User: A tyrosine on a strand of Sphingomonas stringent starvation protein B sits at the site a minibinder is meant to cover. How do the two proteins meet?

Target: MSDGLPDSLIPYDEIVQEALRAVVGRVLGSVAAGGGLPGEHHFYITFKTQAPGVDIPARLIERFPDEMTIVLQNRYWDLTVDDERFSVGLSFNQVPSKLDIPYSAITGFHDPAVNFELRFQAQEEPEGPEPHDEAENDAVERVDDGSNVVSVDFKRKK

Starting binder: QSIPELRREYKYIFRRLKRRAKKNSRARYYLRMFLRVLDNGQITDERALRNYFRRYIRILERYQ

In silico complex, binder last:
Amino acid sequence: MSDGLPDSLIPYDEIVQEALRAVVGRVLGSVAAGGGLPGEHHFYITFKTQAPGVDIPARLIERFPDEMTIVLQNRYWDLTVDDERFSVGLSFNQVPSKLDIPYSAITGFHDPAVNFELRFQAQEEPEGPEPHDEAENDAVERVDDGSNVVSVDFKRKK
Amino acid sequence: QSIPELRREYKYIFRRLKRRAKKNSRARYYLRMFLRVLDNGQITDERALRNYFRRYIRILERYQ
């Protein structure tokens, strides 16, 4: 919906998103070169598991078919970083896995130790109308009204 | 206490904290991320689970 301003012919939002993805690469590269995360820093990275260029074990895609969140702290190995992607070893349920993730697949990067976060879209797609973003994965445990029926009925959440 | 029981206990505590933080959207978001990692299989031994829980509590105190 138009808010009275002309549409920009310069895709500033996309340009900023690409620049901010480069920030993630610079941060991870610094960690790789420095031999680990300094202080209490730790990174939560969320990415689209089926985005182009993502290479992770099929069992992780089966379990997390849309998005996956990982943490980088002190139980990782073989962190390698270039301008387009990073690769890291992590264990899931004691099974070692190699993840190779392009920055373009990342939807979130967070360092809670210093309250730093970046959020991205996979690309600047024209989903202007926000259909309900009913993230089905987090609303289910709220059943304190005794009905215990999963009812996302309420309209708006007061 | 078995590891699955401990994980369920921590999930319960975090879900309660998330419900109680209803006005603090940043705290709710971080609790959601903590719950995702708690369930993704990266943290599987008792010492790691307990350390992860303490770290959450410490982080939440900073965000007050």
């Amino acid at each position: 919906m138009s808010d009275g301003l002309p549409d920009s012919l310069i895709p500033y939002d996309e340009i900023v998103q690409e620049a901010l993805r480069a920030v993630v690469g610079r941060v991870l590269g610094s960690v790789a070169a420095g031999g680990g995360l300094p202080g209490e820093h730790h990174f939560y990275i969320t990415f689209k598991t089926q985005a182009p260029g993502v290479d992770i074990p099929a069992r992780l895609i089966e379990r997390f078919p849309d998005e996956m969140t990982i943490v980088l702290q002190n139980r990782y190995w073989d962190l390698t970083v270039d301008d387009e992607r990073f690769s890291v070893g992590l264990s899931f349920n004691q099974v070692p896995s190699k993840l190779d993730i392009p920055y373009s697949a990342i939807t979130g990067f967070h360092d809670p130790a210093v309250n730093f976060e970046l959020r991205f879209q996979a690309q600047e797609e024209p989903e202007g109308p926000e259909p309900h973003d009913e993230a089905e994965n987090d609303a289910v445990e709220r059943v304190d009204d005794g009905s215990n029926v999963v009812s996302v009925d309420f309209k708006r959440k007061k | 206490q078995s590891i699955p029981e401990l994980r369920r206990e921590y999930k319960y505590i975090f879900r309660r904290l998330k419900r109680r933080a209803k006005k603090n959207s940043r705290a709710r978001y971080y609790l959601r991320m903590f719950l995702r990692v708690l369930d993704n299989g990266q943290i599987t031994d008792e010492r790691a689970l307990r350390n992860y829980f303490r770290r959450y509590i410490r982080i939440l105190e900073r965000y007050q």

Model: That tyrosine, target Y44, touches binder F34 and V37 on helix 2 and hydrogen-bonds to binder Y52 on helix 3. The loop between these helices reaches target R75, F92 and N93. All structures and outcomes here are computed, and none has been checked by experiment.

User: Taking that binder as the baseline, what does R26A+R62V do?

Model: It is predicted to bind worse. On helix 2, R26 gives up a salt bridge to target E117 and a hydrogen bond to target N115. On helix 3, R62 gives up its bond to the target's A113 backbone. Neither small replacement keeps a steady contact.

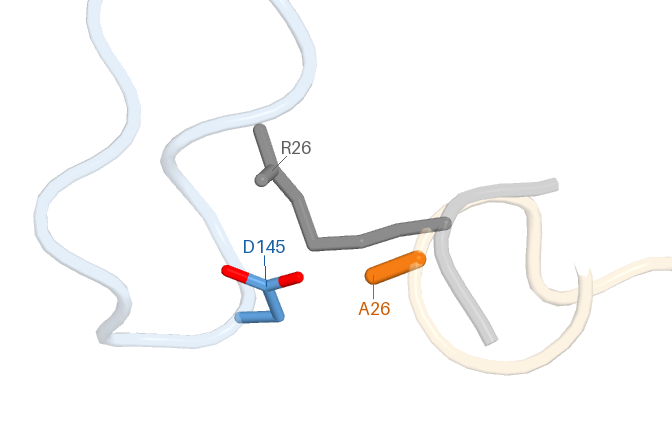
R26A near target D145, with the old side chain gray, the new one orange and target residues blue. The close-ups each come from a single predicted structure, whose polar contacts are dashed; a bond that most other predictions lack is treated as absent in the text.

User: And F34M+R36N+R55H?

Model: The modelled interface improves, making this the baseline. N36 trades arginine's salt bridge for hydrogen bonds to the backbone of target E67 and T69, and nestles against target F64 and M68. A short amide may fit this strand more closely. However, M34 also leaves target Y44 and H55 moves from target H42 to P112, so the credit cannot be assigned.

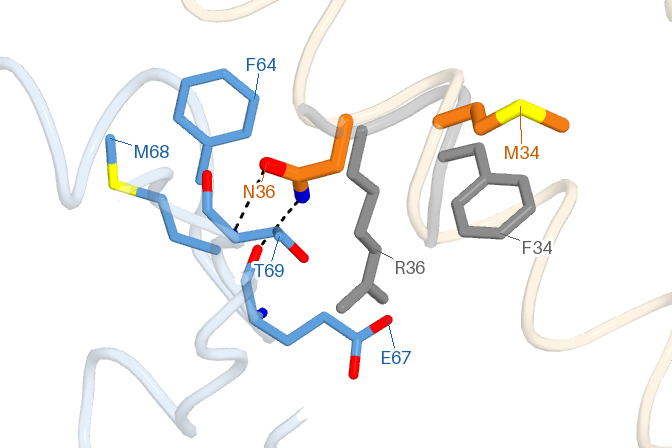
R36N and F34M with target F64, E67, M68 and T69.

User: What about R26G+Y52R+H55F?

Model: This design is inferior by the score. G26 loses the salt bridge to target E117. R52 still reaches target Y44 and Q73 but lacks the ring's contacts with target H42 and V71, while F55 stays against target P112.

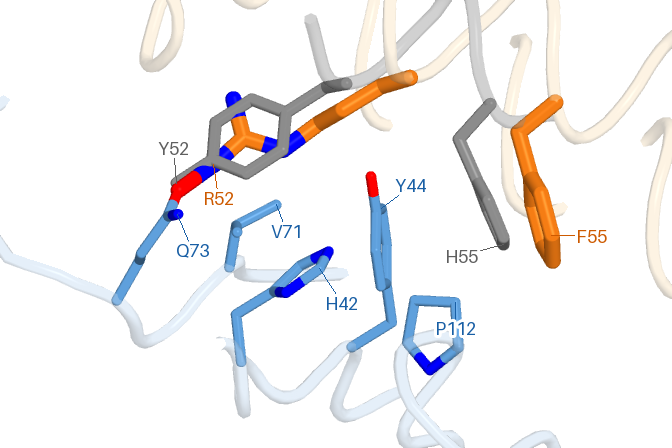
Y52R and H55F with target H42, Y44, V71, Q73 and P112.

User: How does R26L+N40V fare?

Model: It is computed to be unfavorable. Leucine cannot pair with target E117. At the end of helix 2, V40 still rests against target F64, M68 and F92, but cannot make asparagine's hydrogen bond to the target's T69 backbone.

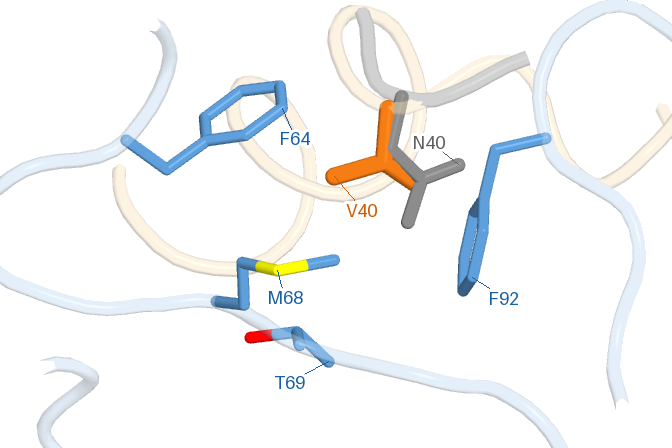
N40V with target F64, M68, T69 and F92.

User: And N36A+Y52F?

Model: The modelled interface deteriorates. A36 loses the amide's bonds to the target backbone. F52, lacking a hydroxyl, drops the bond to target Q73 and touches only target Y44. Either polar group could matter.

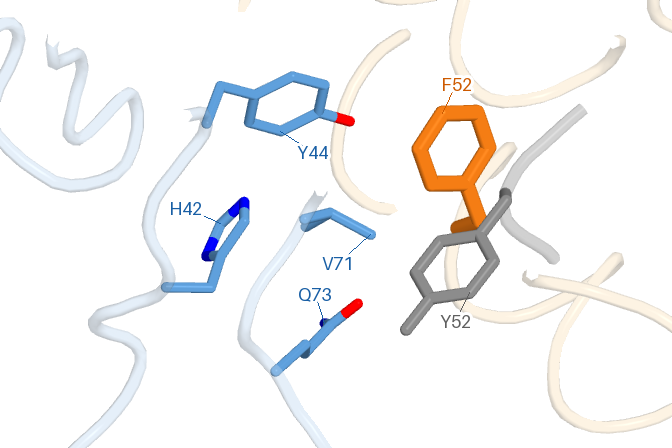
Y52F with target H42, Y44, V71 and Q73.

User: What happens with N36K+D39F?

Model: It is far less likely to bind, by the model. N36 and D39 both lie against target F64 and bond to that region in the baseline. Larger side chains might crowd it, but the variant cannot be placed reliably enough to tell.

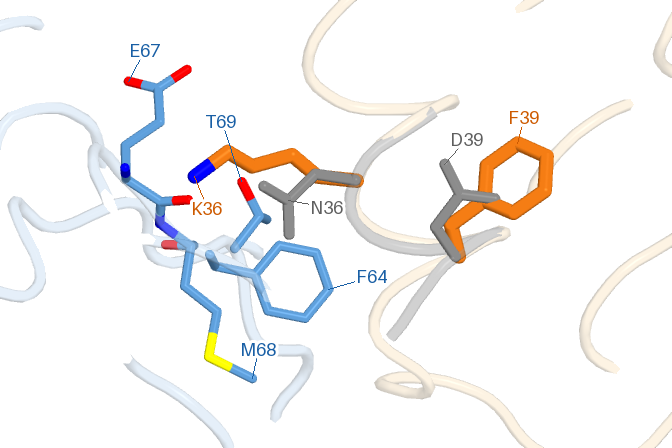
N36K and D39F overlaid on the earlier pose, with target F64, E67, M68 and T69.

User: What about N40T+Y56E?

Model: It is predicted to bind far better and becomes the baseline. T40 keeps the contacts with target F64, M68 and F92, and its backbone bonds to target R63, although the bond to target T69 goes. On helix 3, E56 replaces tyrosine's packing against target Y44 and P112 with hydrogen bonds to target H42 and Y44, plausible partners for a carboxylate. The binder shifts, bringing its Y30 onto target Y44 and P112. Neither swap is tested alone.

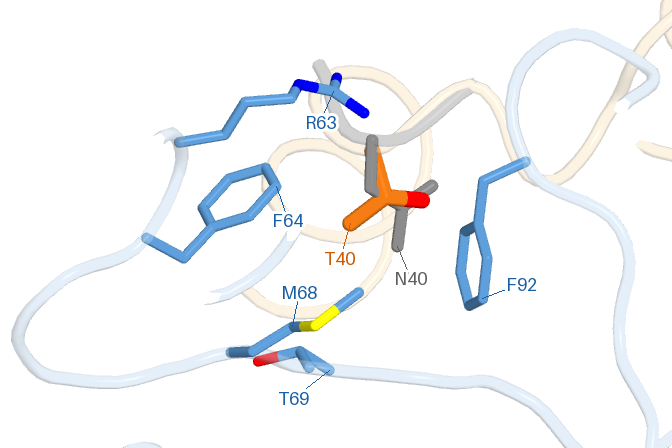
N40T with target R63, F64, M68, T69 and F92.

User: And Y30L+T44Y?

Model: The pair is computed to be unfavorable. L30 loses the ring's contacts with target Y44, H110 and P112. In the binder's loop, the new tyrosine touches target V71, abandoning threonine's hold on target N93 and Q94.

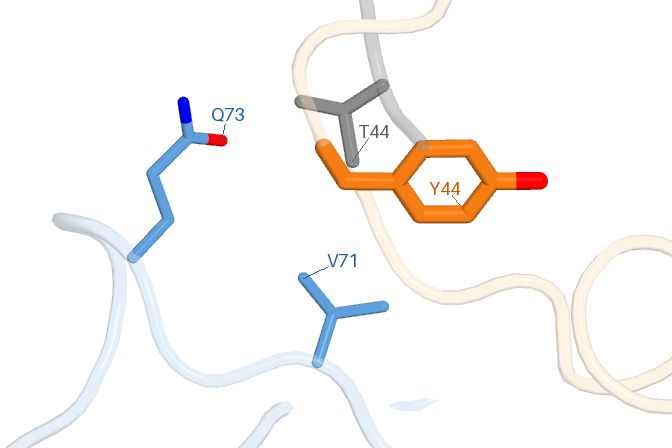
T44Y with target V71 and Q73.

User: How about R26N+M33I?

Model: This is far inferior by the score. N26 only grazes target N115, where arginine lies against target N115 and V149. I33 keeps target Y44 and adds target H110. Binder N36 also loses a bond to target T69, but these changes hardly explain so large a drop.

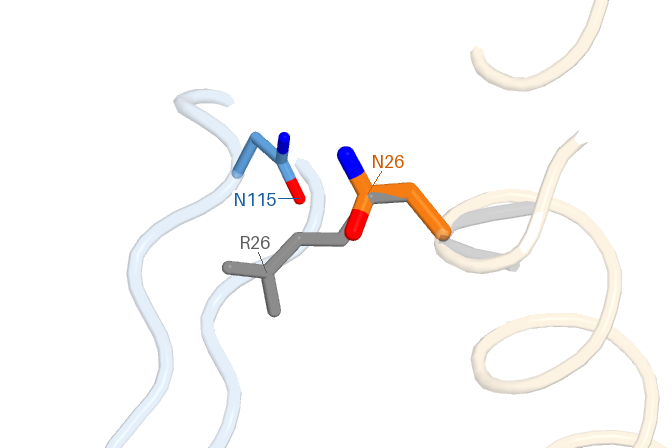
R26N with target N115.

User: What does V37I+A48W do?

Model: The modelled interface deteriorates sharply. V37 fits against target Y44, T69, I70 and V71, and isoleucine loses I70. On helix 3, W48 gains contacts with target V71, Q73 and R75, yet the binder shifts and its Y29 leaves target H110 and E117. The added bulk may displace helix 2.

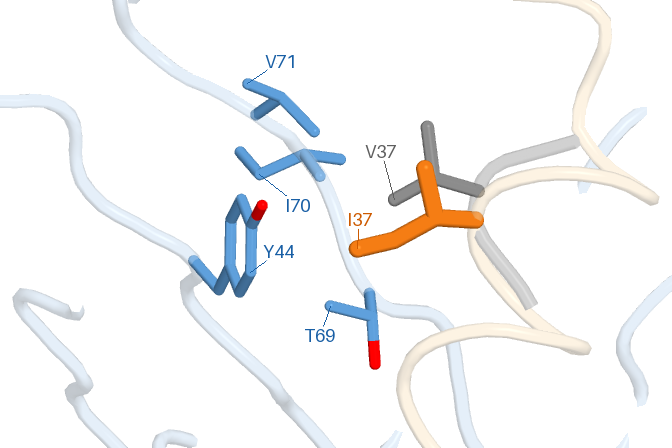
V37I with target Y44, T69, I70 and V71.

User: And M33H+A48D+E56Y?

Model: It is predicted to bind far worse. Position 33 moves from target Y44 to T46, while D48, like alanine, only brushes target R75. Y56 reaches target Y44, H110 and P112 but forfeits glutamate's hydrogen bonds. Binder Y30 leaves that patch, suggesting the two rings compete.

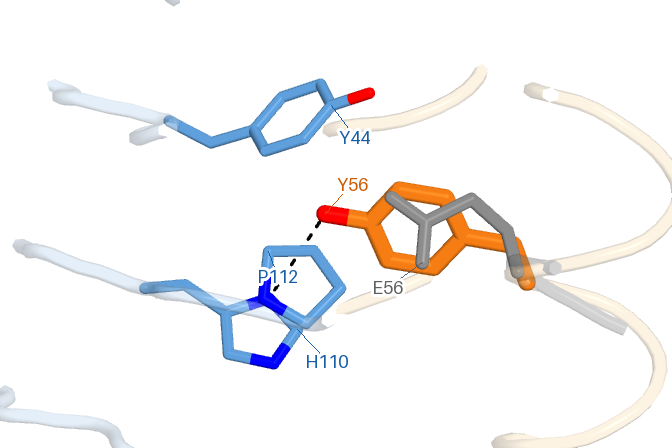
E56Y with target Y44, H110 and P112.

User: What about Y29F+R62V+Y63Q?

Model: By the model, binding is much less likely. F29 retains little of tyrosine's contact with target H110, E117 and R119, and V62 loses a salt bridge to target E40. Q63 hydrogen-bonds to target P112 and N115 but lacks the ring's packing there.

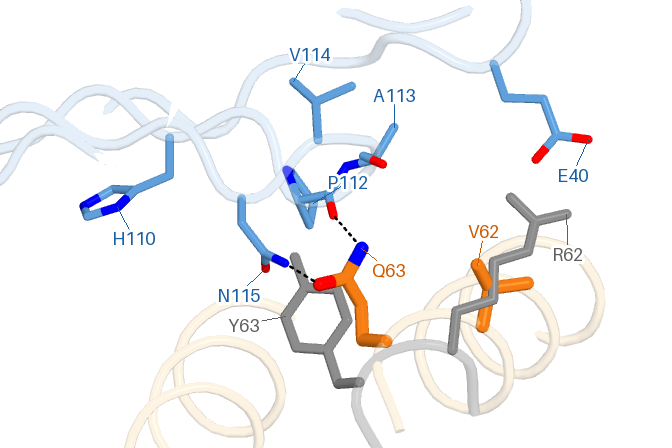
Y63Q and R62V with target E40, P112 and N115.

User: How does M34F+T44L+Y63V fare?

Model: It is computed to be strongly unfavorable. Position 34 makes little contact either way. L44 leaves target N93 and Q94 for V71, and V63 loses target P112 and N115, so the binder probably loosens at both its loop and its tail.

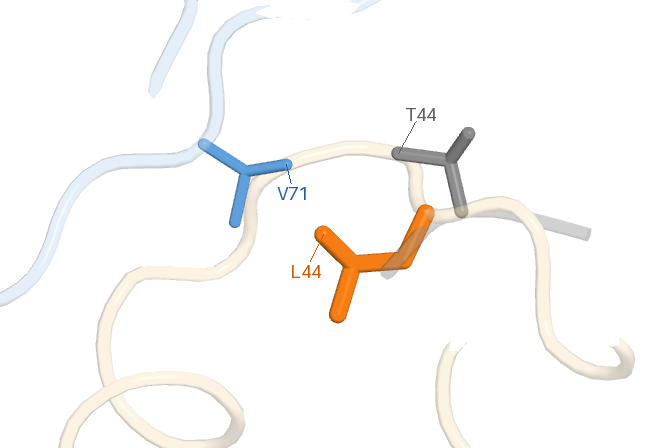
T44L with target V71.

User: And Y29S+M33V+E56D?

Model: This design is predicted to bind far worse. No dependable arrangement emerges, so its contacts are unknown. The shorter side chains may fail to reach target H110 from position 29, target Y44 from 33, and target H42 and Y44 from 56.

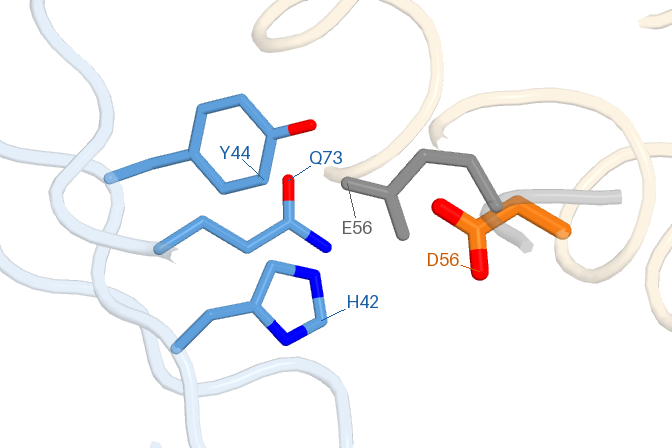
E56D overlaid on the earlier pose, with target H42, Y44 and Q73.

User: What happens with V37I+D39Y+A48Q?

Model: By the score, it is far inferior. Y39 keeps the backbone bond to target R63 and Q48 adds a bond to target Q73, but I37 again loses target I70. Both isoleucine designs suggest a tight fit at 37, though neither isolates it.

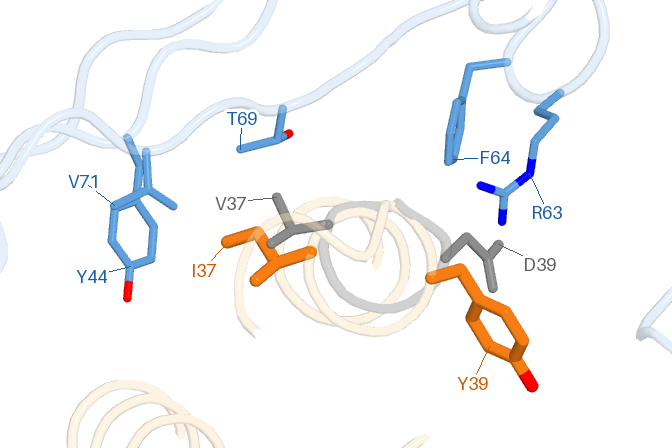
V37I and D39Y with target Y44, R63, F64, T69 and V71.

User: How about T44D+H55R?

Model: It is superior by the score and becomes the baseline. D44 keeps threonine's contacts and adds hydrogen bonds to target S91 and the backbone of target N93 and Q94, a turn that appears to suit a small carboxylate. R55 lies against target H42 and bonds to target Q73, which histidine scarcely reaches. Either swap may contribute.

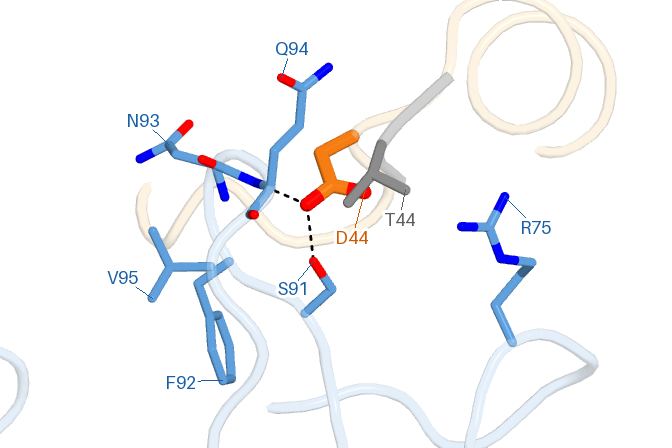
T44D with target S91, N93 and Q94.

User: And Y30A+R32Y+R58I?

Model: The modelled interface deteriorates greatly. A30 loses target Y44, H110 and P112, and I58 on helix 3 loses a salt bridge to target E40. Y32 removes a positive charge near target R119 but makes no lasting contact, and any relief seems outweighed.

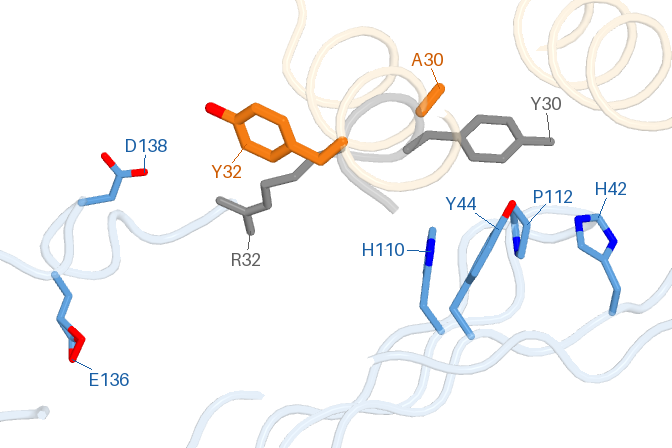
Y30A and R32Y with target Y44, H110 and P112.

User: What does D39E+D45K do?

Model: It is far less likely to bind, by the model. E39 keeps the backbone bond to target R63 and touches target F64. In the loop, K45 loses aspartate's salt bridge to target R75, and the binder sits differently, possibly through charge repulsion.

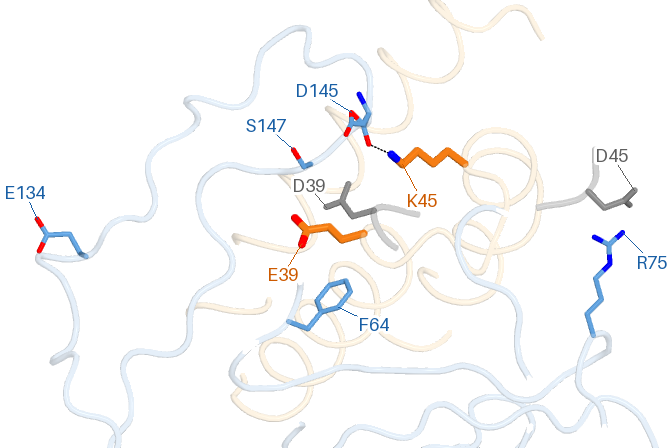
D39E and D45K with target F64 and R75.

User: And D39E+D45S?

Model: Predicted binding is about unchanged, so the baseline stays. E39 retains its backbone bond, and S45 loses the bridge to target R75, but binder D44 picks it up. This design differs from the previous one only at 45, which implicates lysine in that large drop.

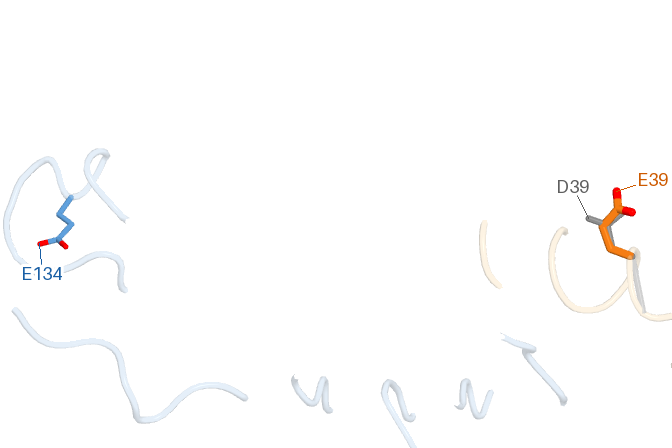
D39E with target E134.

User: Which design is best overall?

Model: The one carrying F34M+R36N+N40T+T44D+Y56E, with position 55 back to arginine. It is predicted to bind far better than the start, and its interface is modelled with confidence.

Final binder: QSIPELRREYKYIFRRLKRRAKKNSRARYYLRMMLNVLDTGQIDDERALRNYFRREIRILERYQ

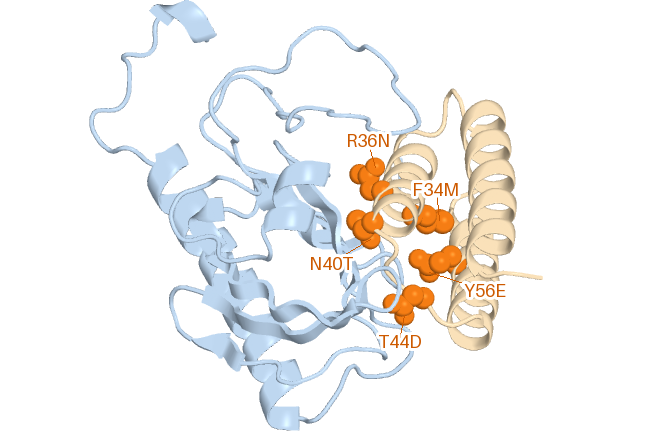
The final complex, with the target pale blue, the binder pale orange and side chains that differ from the start as orange spheres.

User: So what does this target want from a binder?

Model: Because the swaps come in groups, preferences at single positions are inferences. On binder helix 2, the predictions favor tyrosines at 29 and 30 around target H110, with M33 and a compact V37 against target Y44. They favor a short amide at 36 beside target T69, and threonine at 40 against target F64, M68 and F92.

In the binder's loop, they favor aspartate at 44 for the target's S91 to Q94 turn, and an acid within reach of target R75. On helix 3, they favor Y52 and E56 hydrogen-bonding to target Y44, R55 reaching target Q73, arginines at 58 and 62 facing target E40, and Y63 against target P112.

They weigh against lysine at binder position 45, large hydrophobic residues at 44, extra bulk at 37 and 48 together, replacing R26, and trimming the tyrosines at 29, 30, 52 and 63.